# Fitting an antibody to ribosomal protein uL14

The surface this antibody covers lies mostly near the C-terminus of uL14, a protein of the large ribosomal subunit of *Saccharolobus solfataricus*. Helical turns lead into a largely hydrophobic tail, with charged side chains around the edges.

Target sequence: MSEKIQVLGSRKGLTPALQHYSVVNVADNSGGKEAMIIGVYGYRGVLRRVPFANIADMVMVSIKKGTPEVRKQKFRAVIVRQRMPYRRPDGTWISFEDNAVVIINPDGTPKGTEVRGPIAREAAERWPKIASLATLVV

Starting antibody Fv: VH: QVQLVQSGAEVKKPGASVKVSCKASGYNFDWNFMHWVRQAPGQGLEWMGRILPELGVTKYAPRLQDRVTMTRDTSTSTVYMELSSLRSEDTAVYYCARLNDEEPDAYWGQGTTVTVSS VL: DVVMTQSPLSLPVTLGQPASISCKSSQSLESRNGTSSLHWFQQRPGQSPRRLIYKASERDSGVPDRFSGSGSGTDFTLKISRVEAEDVGVYYCMQKFSVRPTFGQGTRLEIK

Predicted starting complex, target first:
């Protein structure tokens, strides 16, 4: 009984956004097309059952589809779009048509030179160098 | 209603700088890119660059990036385009524009004529 | 940068007749969801540009239905089913697929 009342509404264990082994699009021109999430940076001090990643988080990905130069390699990436709806402080609900990441170098700069499609304001705010390569921020 | 109102016409000598303003109203200024596009007499449209007002991040056309600077004042919902080291080929009408490709509407300012002559 | 090539550059048309303008890009403008970031603008003499078509085929609000856009990938077409006197002006295609938008050279539509 008490444990049921502790569960927040849409926190069911399926991603409020993304988790390990989620397959996402690569939104940039770094050479990747599809990537799989294999780690989430900054997750600490809480339950380790399933680390979750949300918009603007840095993740580690393995490239599943792309050019030979990047395929099967691991890169840091930033989540810039997610399908799972989330609520902004102003009460607005936001969702995207797909899940997408932008590949970054170890120093936090984008690997590619352009980002395709929209990126979330939350990602743009946390990652201004990604925002400088975007065509639309939602 | 969305409006983009630009500063008035300017006449400049070669080597000077010009700063054109564009005041926006009727939409979320902070989170929409503002573009600058110019048009020399009898010529086509040339994209110069854009700025995201909330963050101040910019991207410029490579031909102009050494001479163009875009800034904003969020308290007045105004963007600025400054072009330095003016040349006669910089004579043009300069437009600010909201060019959203994921929304149904696009808006252009009325244009600012900049004439560079000796 | 993505190069946008329009043809024809000059298009004399008889009132009431159809007009067609071609725009070709140096690389695909198609996103993953199948839409193309290709836009059409009209510039009447002495006026600022006005968007007619976005995403290759979507009419902007207030644009008459005699204007239509089609195409995908690298080849796009703007059609006017029946040209009216108010349609005189220069028509530009623009891509916004890249972070740096680029315009075609323009097509001057004139009544002959």
């Amino acid at each position: 009984m008490s444990e049921k009342i502790q569960v927040l509404g849409s926190r069911k264990g399926l991603t409020p956004a993304l988790q390990h082994y989620s397959v996402v699009n690569v939104a940039d021109n770094s050479g990747g097309k599809e990537a799989m999430i294999i780690g989430v940076y900054g997750y600490r001090g809480v339950l380790r059952r399933v680390p979750f990643a949300n918009i603007a988080d840095m993740v580690m990905v393995s490239i599943k589809k792309g050019t030979p130069e990047v395929r099967k390699q691991k890169f840091r990436a930033v989540i810039v779009r997610q399908r799972m709806p989330y609520r902004r402080p102003d009460g607005t609900w936001i969702s995207f048509e797909d899940n997408a990441v932008v590949i970054i170098n170890p120093d936090g700069t984008p690997k590619g030179t352009e980002v395709r499609g929209p990126i979330a304001r939350e990602a743009a705010e946390r990652w201004p160098k990604i925002a400088s390569l975007a065509t639309l921020v939602v | 209603q969305v409006q983009l109102v630009q500063s008035g016409a300017e006449v400049k000598k070669p080597g000077a700088s010009v700063k054109v303003s564009c005041k926006a109203s009727g939409y979320n200024f902070d989170w929409n890119f503002m573009h600058w596009v110019r048009q020399a007499p009898g010529q086509g449209l040339e994209w110069m660059g854009r700025i995201l007002p909330e963050l101040g991040v910019t991207k410029y056309a490579p031909r102009l990036q050494d001479r163009v600077t875009m800034t904003r004042d969020t308290s007045t919902s105004t963007v600025y385009m400054e072009l330095s080291s003016l040349r006669s080929e910089d004579t043009a009408v300069y437009y600010c524009a909201r060019l959203n490709d994921e929304e149904p509407d696009a808006y252009w300012g009325q244009g600012t004529t900049v004439t560079v002559s000796s | 940068d993505v190069v946008m090539t329009q043809s024809p550059l000059s298009l004399p048309v008889t009132l009431g007749q159809p007009a067609s303008i071609s725009c070709k890009s140096s690389q695909s403008l198609e996103s993953r969801n199948g839409t193309s970031s290709l836009h059409w603008f009209q510039q009447r003499p002495g006026q600022s540009p006005r968007r007619l078509i976005y995403k290759a085929s979507e009419r902007d609000s207030g644009v008459p239905d005699r204007f239509s856009g089609s195409g995908s990938g690298t080849d796009f077409t703007l059609k006017i089913s029946r040209v009216e006197a108010e349609d005189v002006g220069v028509y530009y295609c623009m891509q916004k697929f890249s972070v740096r938008p680029t315009f075609g050279q323009g097509t001057r539509l004139e009544i002959k």

All structures and binding effects described here come from computation, not measurement. Antibody residues carry H: or L: for the heavy or light chain, and target residues have no prefix. Numbering runs sequentially along each chain instead of following an antibody scheme. Each design is built on, and compared with, the best design so far.

## Design 1: L:V99P

L:Val99, in CDR-L3, rests against Glu114 and Leu133 and hydrogen bonds to Glu114 through its backbone. Proline here is predicted to be strongly deleterious.

The ring keeps the packing and reaches Thr135, but the backbone bond disappears, as does the neighboring bond from L:Ser98 to Glu114. Proline has no amide hydrogen to donate, and losing both bonds plausibly accounts for the cost.

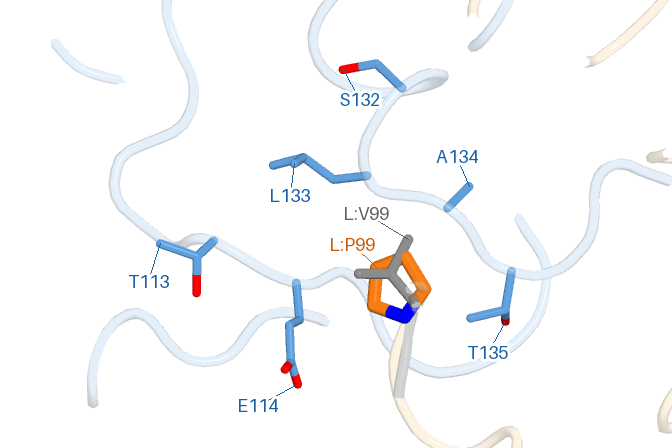
L:V99P near Glu114, Leu133 and Thr135, with the old side chain gray, the new one orange and target residues blue. Here and below, any dashes link polar atoms that lie close in one sampled model; some don't hold up in repeat predictions, and the text doesn't count them.

## Design 2: H:F33I/H:K59H/L:R32W

H:Phe33 lies across the tail from Ala134 to Val137, while H:Lys59 grazes Ser132 and Leu133. L:Arg32 contacts Asn25 and bonds to the backbone of Val26 and Lys33. Together, the substitutions are predicted to be severely deleterious.

The antibody can no longer be placed reliably, so its new contacts are unknown. Less cover for the tail or the loss of arginine's bonds could be responsible.

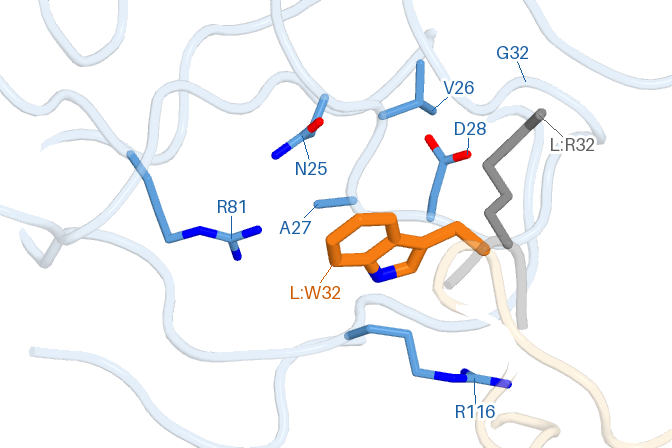
L:R32W near Asn25, Val26 and Arg81, with the old binder laid onto the new pose.

## Design 3: H:W31Q/H:R50L/L:S98H

H:Trp31 presses against Arg121, Glu125 and Val137. H:Arg50 hydrogen bonds to the backbone of Ser132 and Ala134, and L:Ser98 to Glu114. The predicted effect is strongly deleterious.

No trustworthy binding arrangement emerges. Glutamine lacks tryptophan's broad face and leucine's side chain cannot hydrogen bond, but the blame cannot be divided among the three.

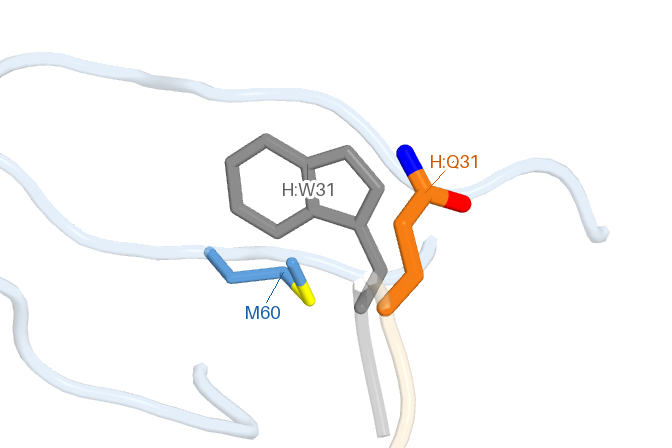
H:W31Q and Met60, with the old binder overlaid on the new pose.

## Design 4: H:N28D/H:E103S/L:V99P

H:Asn28 brushes Arg121, H:Glu103 has no consistent target partner, and L:Val99 holds Glu114 and Leu133. This combination is predicted to be neutral, so the start remains the best design so far.

H:Asp28 forms a salt bridge with Arg121. Proline again forfeits the backbone bond, but this time L:Ser98 keeps its own. That difference, or the heavy-chain substitutions, may offset proline's cost.

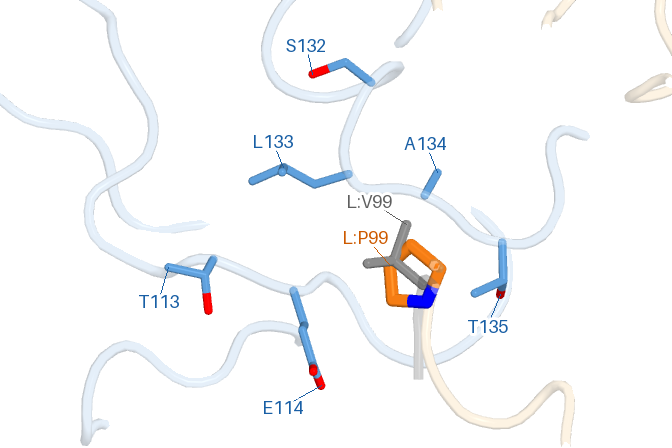
L:V99P beside Glu114, Leu133 and Thr135.

## Design 5: H:L55K/L:F97K

H:Leu55 sits on helical Ala124 and Glu125, and L:Phe97 leans against Arg116. Lysines at both positions are predicted to be highly deleterious.

The modelled complex is too uncertain to show contacts. Both substitutions trade hydrophobic surface for charge, and one could repel Arg116, though neither is tested alone.

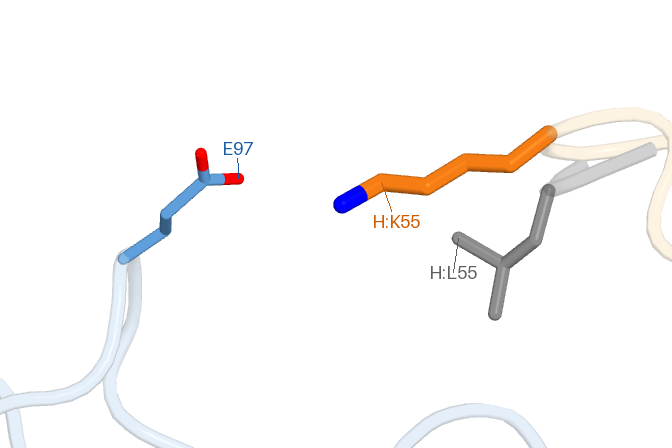
H:L55K and Glu97, with the old binder superimposed on the new pose.

## Design 6: L:S98T/L:V99P

L:Ser98 and L:Val99 both hydrogen bond to Glu114, and the valine also touches Leu133. Replacing the pair is predicted to be deleterious.

Threonine only skims Glu114 and Thr135, while proline packs against Glu114 and Leu133 through Thr135. Both hydrogen bonds are gone, and a new salt bridge from L:Arg32 to Asp98 apparently cannot make up for them.

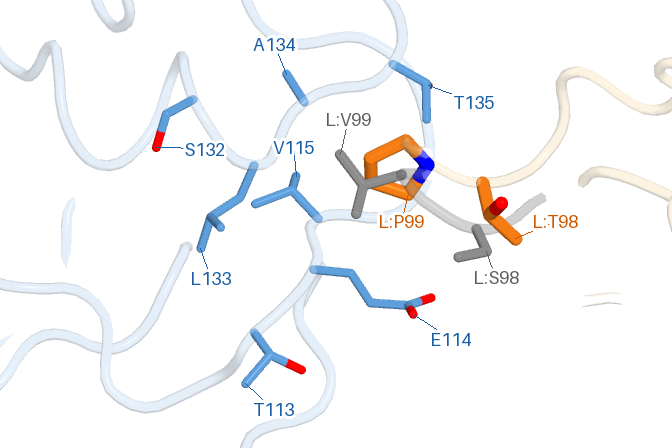
L:S98T/L:V99P around Glu114, Leu133, Ala134 and Thr135.

## Design 7: H:E103S/L:S31L/L:K96Q

Neither H:Glu103 nor L:Ser31 engages the target steadily, whereas L:Lys96 bonds to the backbone of Thr135. The set is predicted to be beneficial, and all three substitutions carry forward.

L:Leu31 lightly touches Gly117, L:Gln96 retains only a glancing contact with Thr135, and H:Ser103 stays unengaged. These contacts do not explain the gain.

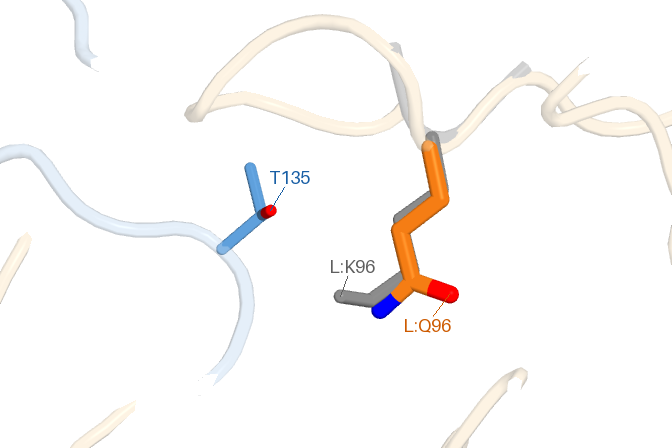
L:K96Q next to Thr135.

## Design 8: H:E54K

H:Glu54, in CDR-H2, sits close to another negative charge, Glu125. Lysine is predicted to be beneficial and joins the best design so far.

It makes only faint contact with Glu125. The gain therefore probably comes from relieving repulsion, as no salt bridge appears.

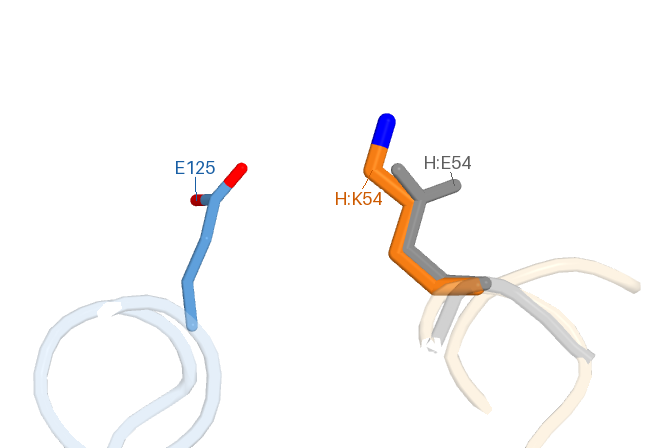
H:E54K next to Glu125.

## Design 9: H:W31Y

H:Trp31, in CDR-H1, spans Arg121 and Glu125 on the helix and Val137 on the tail. The prediction for tyrosine is deleterious, so tryptophan stays.

Tyrosine keeps the helix contacts and adds a hydrogen bond to Glu125, but loses Val137. Although H:Leu52 now meets that valine, the larger ring seems better suited to bridging helix and tail.

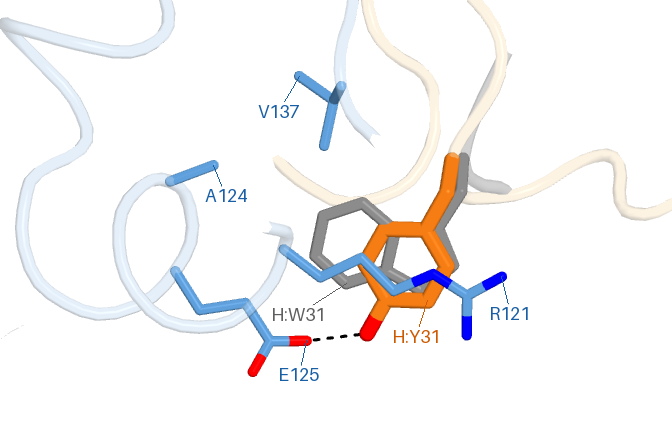
H:W31Y among Arg121, Ala124, Glu125 and Val137.

## Design 10: H:E102Q

H:Glu102, in CDR-H3, lies against Leu136. Glutamine is predicted to be neutral and is not kept.

The similarly shaped side chain makes the same contact, suggesting that charge matters little here.

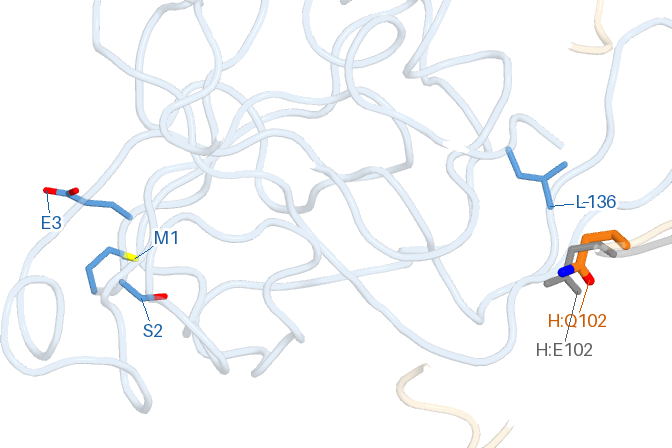
H:E102Q with Leu136 and Met1 through Glu3.

## Design 11: H:D101P/H:E102A

H:Asp101 makes no lasting target contact, while its neighbor H:Glu102 touches Leu136. This pair is predicted to be slightly beneficial, and both substitutions are retained.

Proline takes over the packing on Leu136, which alanine scarcely reaches. A nonpolar ring suits leucine and may also steady the loop, although its contribution is not isolated.

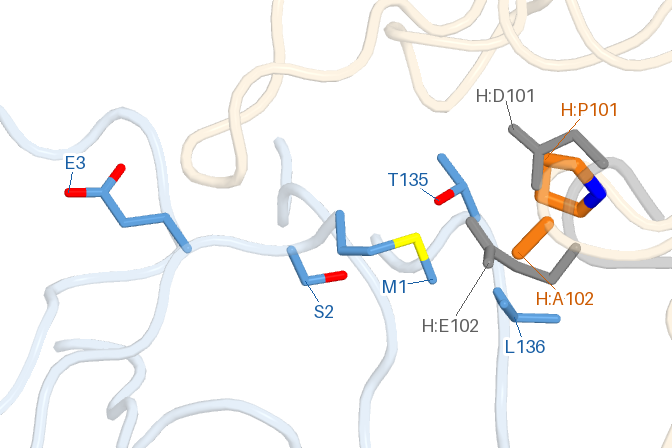
H:D101P/H:E102A near Thr135, Leu136 and Met1 through Glu3.

## Design 12: H:N28E/H:A102I

H:Asn28 and H:Ala102 have only marginal contact with Arg121 and Leu136, respectively. Enlarging both is predicted to be neutral, leaving the best design so far unchanged.

Glutamate forms a salt bridge with Arg121, and isoleucine settles against Leu136. The bridge may only repay the cost of taking its charges out of water, and H:Pro101 already covers the leucine.

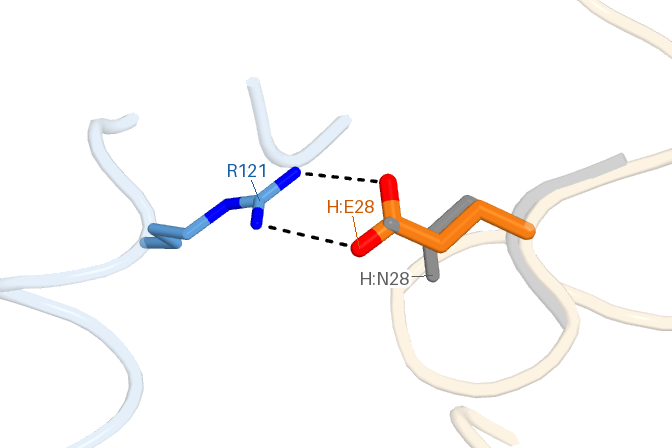
H:N28E beside Arg121.

## Design 13: H:N28D/L:S98Y

H:Asn28 grazes Arg121, and L:Ser98 hydrogen bonds to Glu114. The predicted result is neutral, and neither substitution carries forward.

Aspartate pairs with Arg121, tyrosine replaces the Glu114 bond with packing, and CDR-H3 picks up contacts with Met1 and Glu3. Gains and losses may cancel, or each may be small.

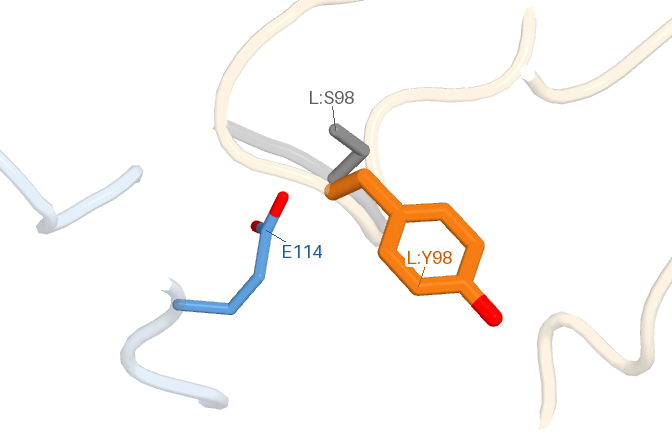
L:S98Y beside Glu114.

## Design 14: L:R32N

In the best design so far, L:Arg32 of CDR-L1 packs against Asn25 and hydrogen bonds to both Asn25 and the Lys33 backbone. Asparagine is predicted to be neutral, and arginine stays.

The shorter side chain keeps the packing without either bond, which suggests those bonds contribute little overall.

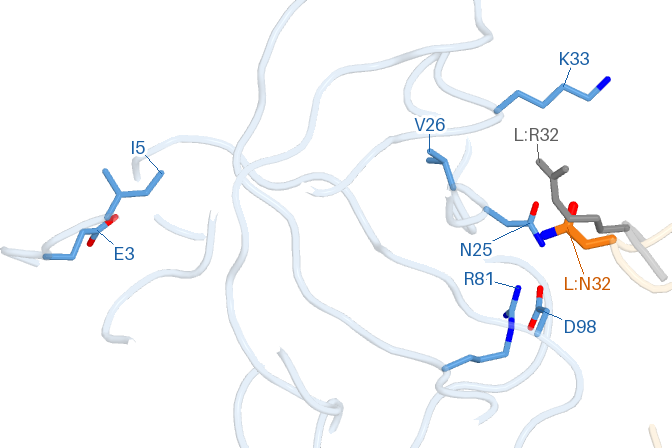
L:R32N near Asn25, Val26 and Lys33.

## Design 15: H:L52Y/H:P101L/L:F97H

H:Leu52 just reaches Val137, H:Pro101 rests on Leu136, and L:Phe97 lies against Arg116. Changing all three is predicted to be strongly deleterious.

Tyrosine packs against Val137 and histidine adds a hydrogen bond to Arg116, but H:Leu101 has no stable contact. Meanwhile H:Trp31 loses Val137, H:Phe33 loses Ala134 and H:Leu55 loses Ala124. The bulky tyrosine may displace its neighbors, or CDR-H3 may shift without proline; this design cannot separate the causes.

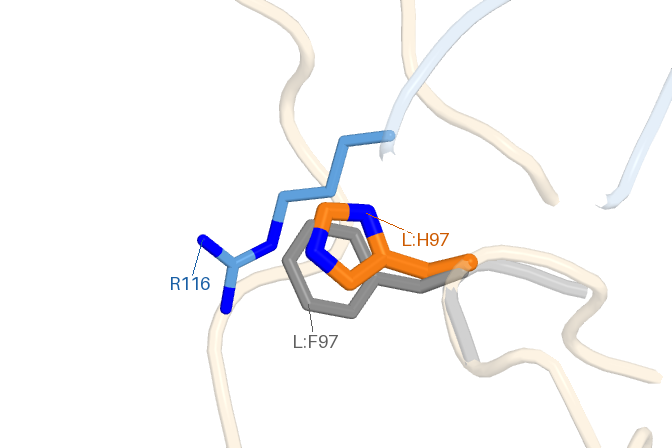
L:F97H next to Arg116.

## The best design: H:E54K/H:D101P/H:E102A/H:E103S/L:S31L/L:K96Q

Design 11, which includes the substitutions from designs 7 and 8, ranks highest. Its six substitutions together are predicted to be strongly beneficial relative to the start, and its interface is modelled with confidence.

Final sequence: VH: QVQLVQSGAEVKKPGASVKVSCKASGYNFDWNFMHWVRQAPGQGLEWMGRILPKLGVTKYAPRLQDRVTMTRDTSTSTVYMELSSLRSEDTAVYYCARLNPASPDAYWGQGTTVTVSS VL: DVVMTQSPLSLPVTLGQPASISCKSSQSLELRNGTSSLHWFQQRPGQSPRRLIYKASERDSGVPDRFSGSGSGTDFTLKISRVEAEDVGVYYCMQQFSVRPTFGQGTRLEIK

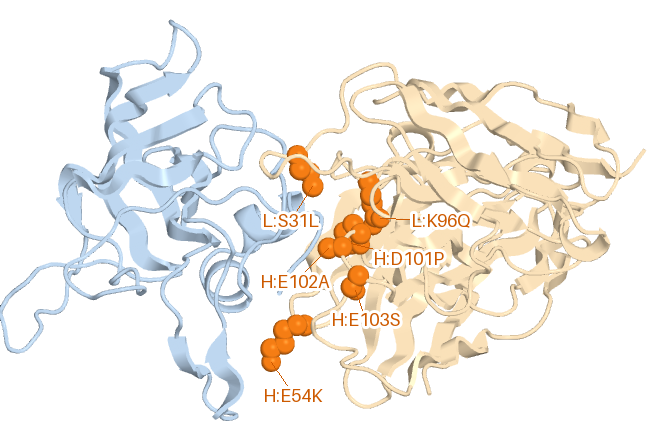
The final complex, with the target pale blue, the binder pale orange and side chains that differ from the start as orange spheres.

## What uL14 wants from a binder

The predictions favor hydrophobic cover for the tail and helices: tryptophan at H:31 linking Arg121 and Glu125 to Val137, phenylalanine at H:33 along the tail, and aliphatic H:Leu55 and H:Val57 on the helical surface. H:Arg50 supplies bonds to the target backbone, and L:Phe97 covers Arg116. Of these, only H:Trp31 is tested alone, and H:Val57 is never varied.

At Glu114, they favor a residue at L:99 that, like valine, can both pack and donate a backbone hydrogen bond. Near Glu125, lysine is preferred to glutamate at H:54. Proline at H:101 with alanine at H:102 offers a small advantage at Leu136, and H:Ser103, L:Leu31 and L:Gln96 help as a group for unclear reasons.

The predictions argue against shrinking H:Trp31, giving up both hydrogen bonds to Glu114, or replacing several central packing residues at once. They show no net reward in designs that add a salt bridge to Arg121, and little penalty for dropping the hydrogen bonds of L:Arg32.